# A helical minibinder against a Flavobacteriales cysteine methyltransferase

Target, the cysteine methyltransferase (possibly a single domain of it): MIIPIVQTKSEIANSIKKDLILEVELNGKMKFDQILDIINQKMGICYRLLNANVEYIDGNNFGSFQLRIYATHEESQQVEFFLNKNKLLNTTVEYTCRKYS

Starting binder, 92 residues: NFSSNESDEEAFDDLLFAPFRKIRGEFSEEEIEDLRRRADRIFDSPEFFRDPEFRESRRLTLGFIAFLYEEARDPGLRRLLAYIYRRIEENQ

The two are predicted to dock like this:
């Protein structure tokens, strides 16, 4: 049985913030502004809005948006839980800036 | 206003998000007791467990609480998260 002493490396890595690209599809129930406020105000996560194609139909939000968030693993799991609980389809990938070569 | 169910859902979300900011940190007995009282207030409402949206997300919520339990270092917080998990698990 492996002893959990190895947790020290995992704990350090989990506390390191990374740049992540979060894509979200709106489902007509939650407002776009509300989602952003919850991420920033309740979770304390810094973001930059990269792209948004949002349309208001009868007061409901449809479309999609992309955020660049600066988050630890724990913070990204919190965001994922929140979005999944509210049935907002989402994907998260690490932000990579690569040059063409 | 129909917001009593929405208020309970917001209070439960806040309960799970509150310890998150220092999930690996230490919690005073006072902080744990406050979180416990907030949890009890929510769980003493039979409407909370009947809410279709909660019932639909119940398994996801239990998984997230288990994640928080694994990340938590404070013994009091771990006991609180285990308590919350059991209260939800007992109410199908």
């Amino acid at each position: 049985m492996i002893i959990p002493i190895v947790q020290t490396k995992s704990e350090i890595a989990n506390s390191i913030k990374k740049d992540l690209i979060l894509e979200v599809e709106l489902n007509g129930k939650m407002k776009f502004d509300q989602i952003l406020d919850i991420i920033n105000q309740k979770m304390g996560i810094c973001y930059r809005l990269l792209n948004a194609n949002v349309e208001y139909i009868d007061g409901n939000n449809f479309g999609s948006f992309q955020l660049r968030i600066y988050a630890t693993h724990e913070e990204s799991q919190q965001v994922e839980f929140f979005l999944n609980k509210n049935k907002l389809l989402n994907t998260t990938v690490e932000y990579t800036c690569r040059k063409y070569s | 206003n129909f917001s009593s169910n929405e208020s309970d859902e917001e209070a439960f979300d806040d309960l799970l998000f509150a310890p998150f900011r220092k999930i690996r940190g230490e919690f005073s007995e006072e902080e744990i007791e406050d979180l416990r009282r907030r949890a009890d207030r929510i769980f003493d409402s039979p409407e909370f467990f009947r809410d279709p949206e909660f019932r639909e997300s119940r398994r996801l919520t239990l998984g997230f609480i288990a994640f928080l339990y694994e990340e938590a270092r404070d013994p009091g917080l771990r006991r609180l998260l285990a308590y919350i998990y059991r209260r939800i698990e007992e109410n199908q």

The site was largely helical. One stretch of the target presented Glu74, Gln77, Gln78, Phe81 and Lys85, with Lys42 and Met43 alongside. The binder met this surface with helix 1, the loop that follows it, and helix 4.

The structures and binding effects described here, however plausible, were computed and not measured. Each step made one or more replacements in the template, meaning the best binder up to that point.

## The middle of helices 1 and 4

The first step, F17G, was classed as reducing predicted affinity. Binder Phe17 had lain against target Met43 and Gln78, and with glycine there the binder could not be placed reliably. Losing the ring probably removed useful packing, and glycine may also have loosened helix 1.

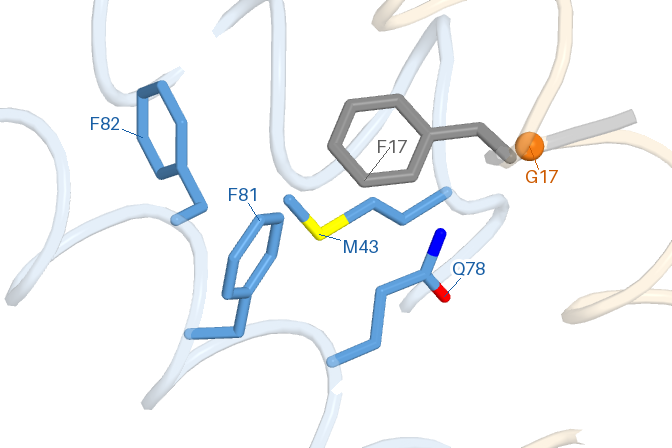
F17G laid onto the earlier pose, with the old side chain gray, the new residue orange, and target Met43, Gln78, Phe81 and Phe82 blue. Only one of the repeated predictions is pictured each time, with dashes for its possible hydrogen bonds; a bond that most other predictions lack is treated as absent in the text.

With L60D, binding was expected to be compromised. Leu60, on binder helix 4, had rested against target Phe81, Asn84 and Lys85, and the aspartate variant had no well-defined pose. Even with a lysine nearby, desolvating a carboxylate against an aromatic ring was likely costly. The starting design remained the template.

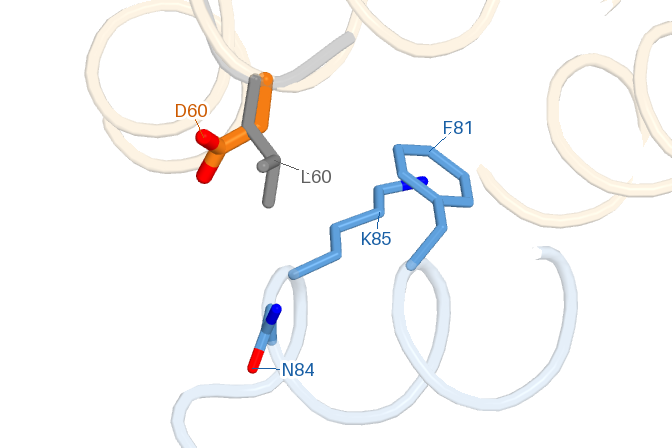
L60D laid onto the earlier pose, beside target Phe81, Asn84 and Lys85.

When E9N/F64Y/Y69H was introduced, the modelled complex was tighter, and this became the template. Binder Tyr64 kept the phenylalanine's contacts with target Gln78 and Phe81, adding a hydroxyl that may suit this partly polar patch. Position 9 lost a glancing contact with target Lys85, and position 69 had no persistent partner before or after.

Meanwhile, binder Phe17 gained a backbone hydrogen bond with target Gln78, binder Arg21 reached target Met43, and binder Phe20 came away from target Glu74, Glu75 and Gln78. No single replacement could be credited.

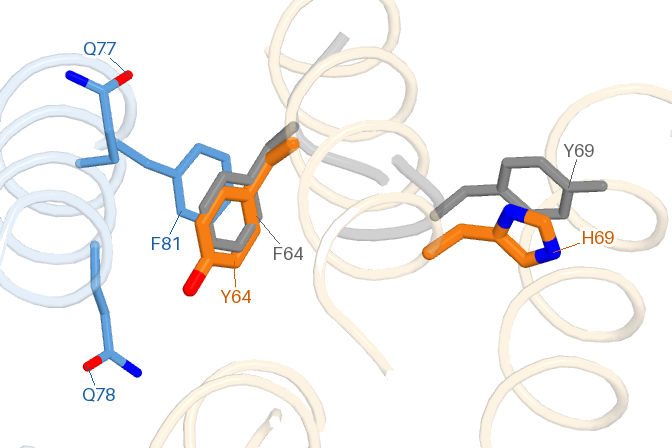
F64Y and Y69H, with target Gln77, Gln78 and Phe81.

F12E/I23K came out as strongly reducing predicted affinity. Binder Phe12 had only brushed target Lys85, as the loop's Ile23 had brushed target Glu74, yet the variant gave no dependable pose. Such light contacts did not explain the loss, though exchanging two hydrophobic residues for charges may have disturbed the binder's own packing.

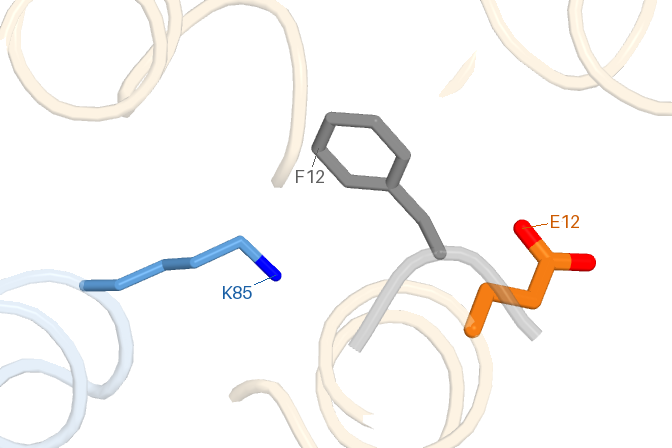
F12E laid onto the earlier pose, near target Lys85.

Binding was predicted to be badly compromised by Y64I. The binder's tyrosine had spanned target Gln78 and Phe81, whereas isoleucine left the docking uncertain. Since phenylalanine and tyrosine had both fitted, the position seemed to need the reach and flat face of a ring.

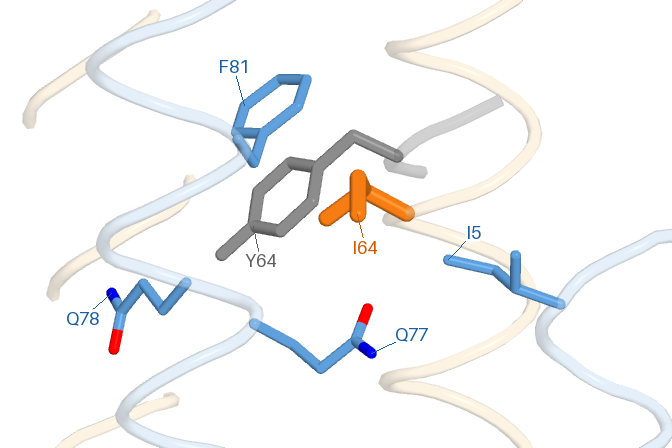
Y64I, with target Ile5, Gln77, Gln78 and Phe81.

## The end of helix 1

Introducing F20A gave a tighter predicted complex, and the alanine was carried forward. Binder Phe20 no longer had a lasting contact in the template, and Ala20 just grazed target Gln78. Binder Asp14 and Phe17 now leaned on target Lys42, although Phe17 gave up its backbone hydrogen bond and a contact with target Phe81. Trading an idle ring for a small, helix-favoring residue may have let helix 1 settle better.

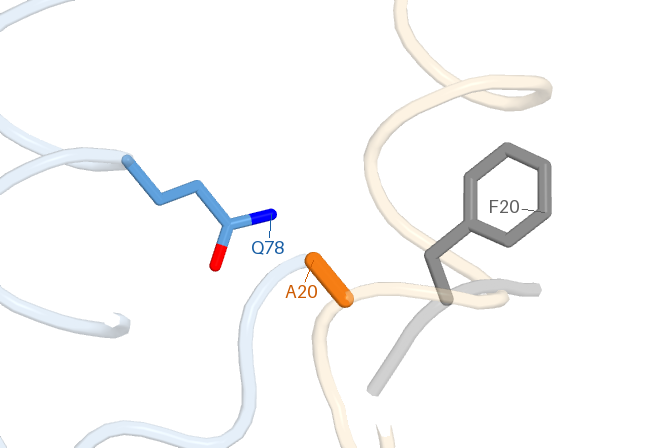
F20A beside target Gln78.

F17Y/R21Q fell in the class of large predicted affinity losses. Binder Phe17 had sat among target Lys42, Met43, Gln78 and Phe82, while binder Arg21 hydrogen-bonded to the backbone of target Gln41 and Lys42 and lay against Met43. The variant had no trustworthy pose. A hydroxyl in a largely nonpolar niche, the shorter reach of glutamine, or both could have been responsible.

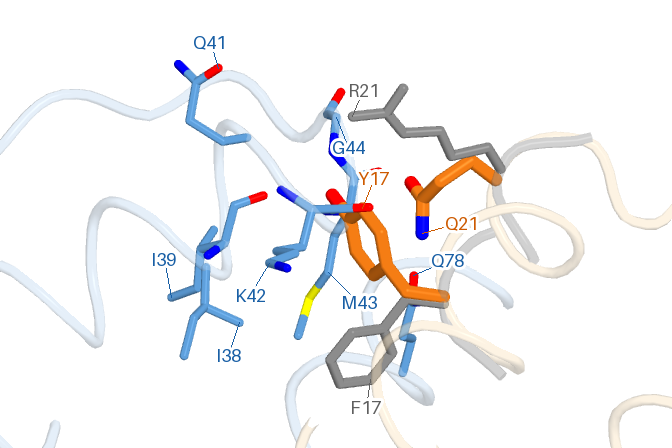
F17Y/R21Q laid onto the earlier pose, with target residues including Gln41, Lys42, Met43 and Gln78.

## Around target Phe81 and Lys42

With R59E/T61I, binding was expected to improve, and both replacements entered the template. Binder Thr61 had touched target Phe81, and isoleucine kept that contact while also reaching target Lys85. Position 59 stayed clear of the target, and binder Arg21 slipped off target Met43. More nonpolar surface against the ring and the lysine's aliphatic stem was a plausible cause, but the replacements were never tested separately.

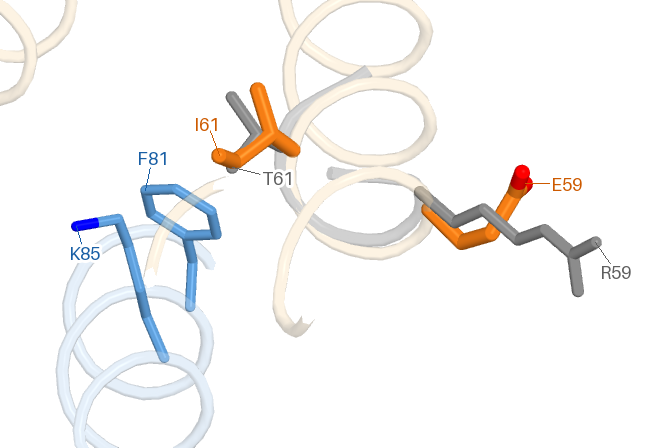
R59E/T61I, with target Phe81 and Lys85.

When E10L was made, the computed complex was weaker. Glu10, on binder helix 1, had formed a salt bridge with target Lys42, and leucine found no regular partner. The charge pair therefore appeared to contribute, even with binder Asp14 close to the same lysine.

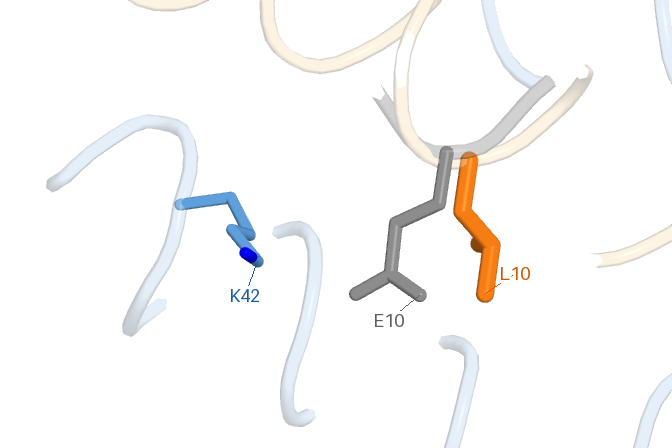
E10L near target Lys42.

R21G/I23F/R78K was classed as sharply lowering predicted affinity. Glycine removed the hydrogen bond from binder Arg21 to the backbone of target Lys42, and binder Phe23 only skimmed target Glu74, where isoleucine had packed. Binder position 78, on helix 5, remained outside the interface. The whole pose moved, bringing binder Phe17 onto target Phe81 and breaking the salt bridge of binder Glu10. Losing the arginine's anchor might have allowed that shift, though the step did not isolate it.

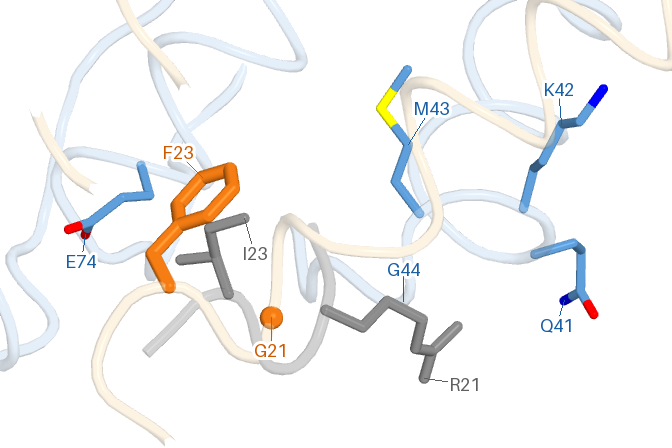
R21G and I23F, with target Gln41, Lys42, Met43, Gly44 and Glu74.

L16Y/R78Y was expected to impair binding severely. Binder Leu16 had contacted target Phe81, binder Arg78 had no stable partner on the target, and the variant could not be docked with confidence. Tyrosine may have been too bulky at position 16, but an effect through helix 5 could not be excluded.

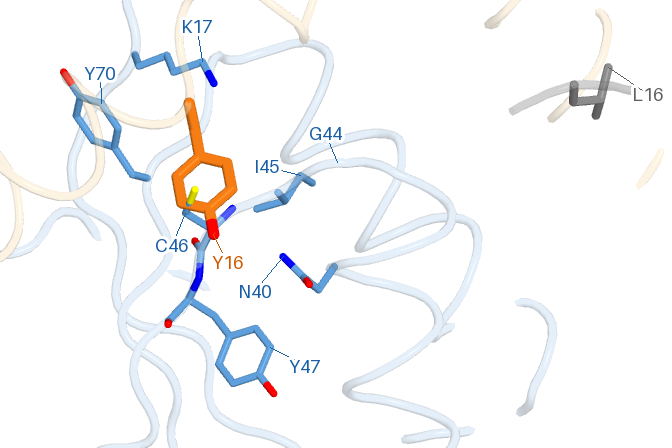
L16Y laid onto the earlier pose, with target residues including Gly44, Ile45, Cys46 and Tyr47.

## The rim and outlying positions

Once E71S was introduced, the predicted complex was tighter, and it became the template. Glu71, on binder helix 4, had held its negative charge close to target Glu74. Serine touched that glutamate only lightly, and binder Phe17 picked up a contact with target Ile38. Relief of charge repulsion was the simplest reading.

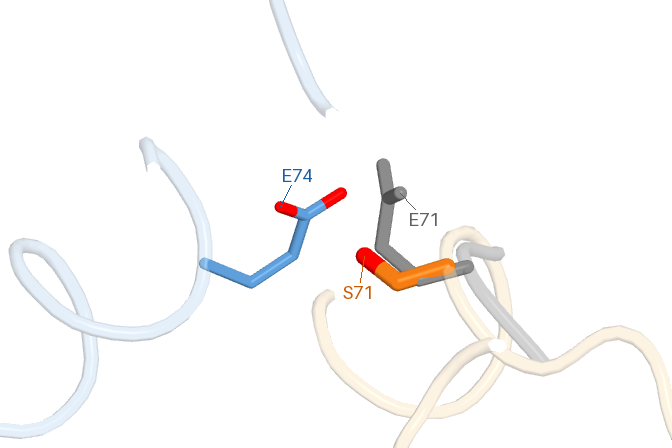
E71S beside target Glu74.

E53Q was about neutral for predicted affinity and was not kept. Binder Glu53 had made no sustained contact, and glutamine merely brushed target Lys85 and Asn86, apparently too lightly to matter.

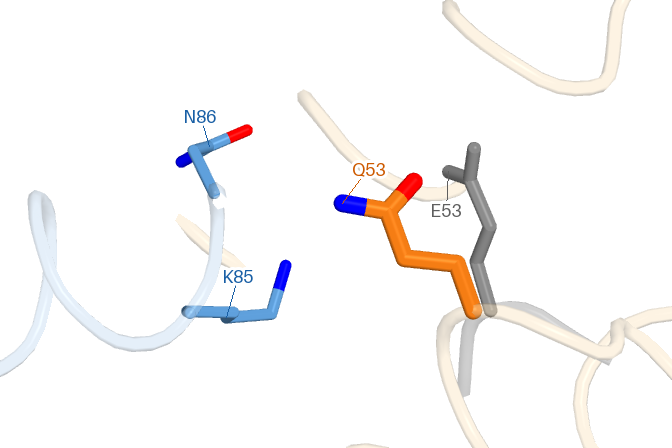
E53Q near target Lys85 and Asn86.

With E53Q/L77A, binding was predicted to suffer. Binder Gln53 made the same faint contacts, binder position 77 engaged the target in neither form, and binder Phe17 lost target Ile38. Because E53Q alone had been neutral, the loss pointed to L77A, perhaps through poorer packing of helix 5 within the binder.

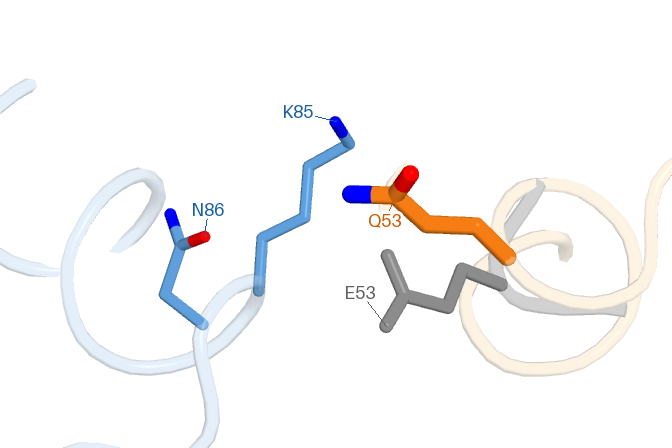
E53Q from the E53Q/L77A variant, with target Lys85 and Asn86.

D44N left the modelled complex little different, and the template stood. Position 44, on binder helix 2, lay away from the target as either aspartate or asparagine.

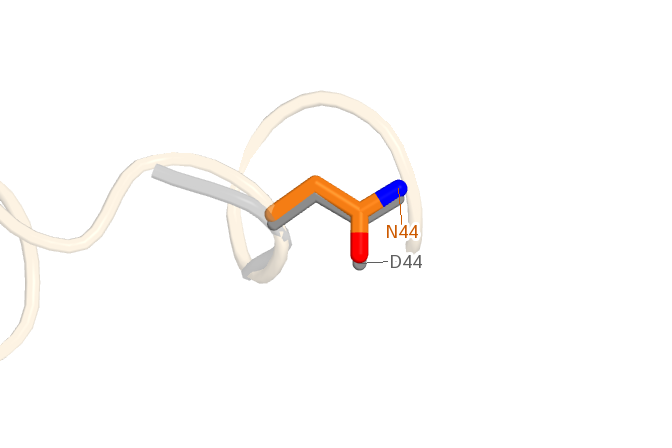
D44N, with the old binder laid onto the new pose and no target residue near enough to draw.

## Along the face of helix 4

L60A was classed as greatly reducing predicted affinity. Where the binder's leucine had fitted against target Phe81, Asn84 and Lys85, alanine scarcely reached Phe81. Taken with the earlier aspartate, this suggested that the position needed both bulk and nonpolar character.

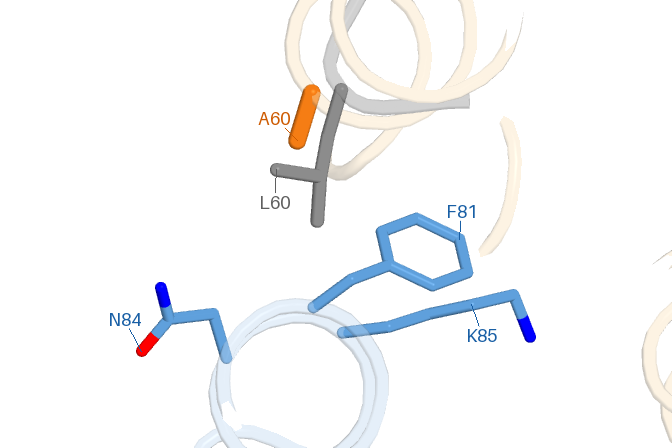
L60A, with target Phe81, Asn84 and Lys85.

E56W/F67N was expected to compromise binding heavily. Binder Trp56 lay against target Lys85 and Lys87, but the glutamate's salt bridge to Lys87 was gone. Binder Phe67 had covered target His73, Glu74 and Gln77, whereas asparagine only grazed Gln77. Binder Phe17 also lost target Ile38, and binder Leu60 lost target Lys85. The missing charge pair, the missing ring or both may have caused the drop.

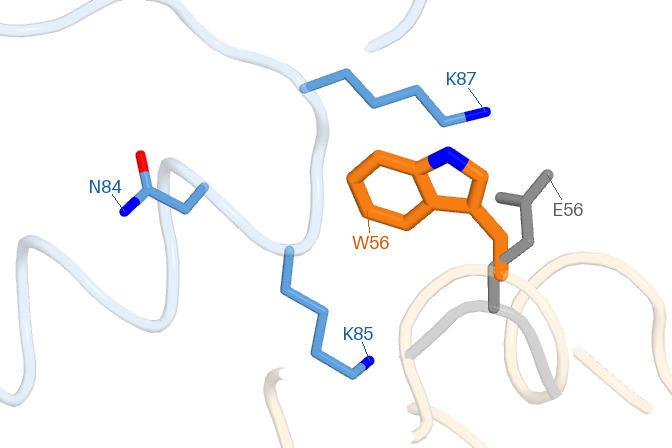
E56W, with target Asn84, Lys85 and Lys87.

## The interface as a whole

The best design was the template reached with E71S. It carried E9N/F20A/R59E/T61I/F64Y/Y69H/E71S, was predicted to bind far better than the start, and had a confidently modelled interface.

Final binder: NFSSNESDNEAFDDLLFAPARKIRGEFSEEEIEDLRRRADRIFDSPEFFRDPEFRESRELILGYIAFLHESARDPGLRRLLAYIYRRIEENQ

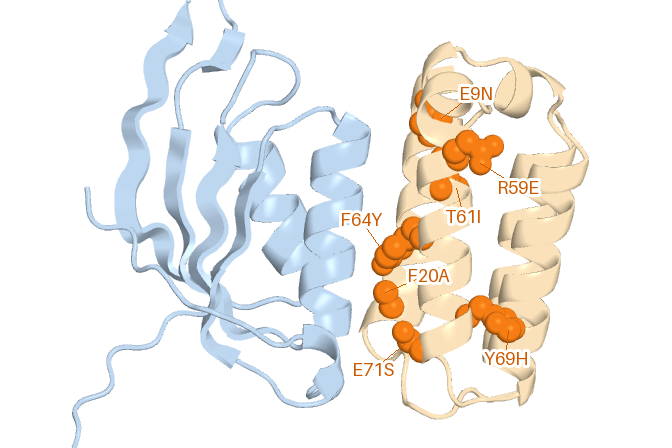
The final complex, with the target pale blue, the binder pale orange, and side chains that differ from the start as orange spheres.

The predictions favored a nonpolar center, with binder Leu16, Leu60, Ile61 and an aromatic residue at 64 gathered around target Phe81. On either side, binder Phe17 lay against target Ile38, Lys42, Met43 and Gln78, and binder Phe67 covered target His73, Glu74 and Gln77. Single replacements gave the clearest support for rings at 17 and 64 and a leucine-sized side chain at 60.

Around that center, the favored binder set acids against the target's lysines: Glu10 and Asp14 against Lys42, Asp13 against Lys85, and Glu56 against Lys87. It kept Arg21 by target Met43, and Ile23 and Arg24 by target Glu74, with small, uncharged residues at 20 and 71. The predictions argued against shrinking or charging the central side chains, placing an acid next to target Glu74 and, more tentatively, stripping hydrophobic residues that may support the binder's own fold.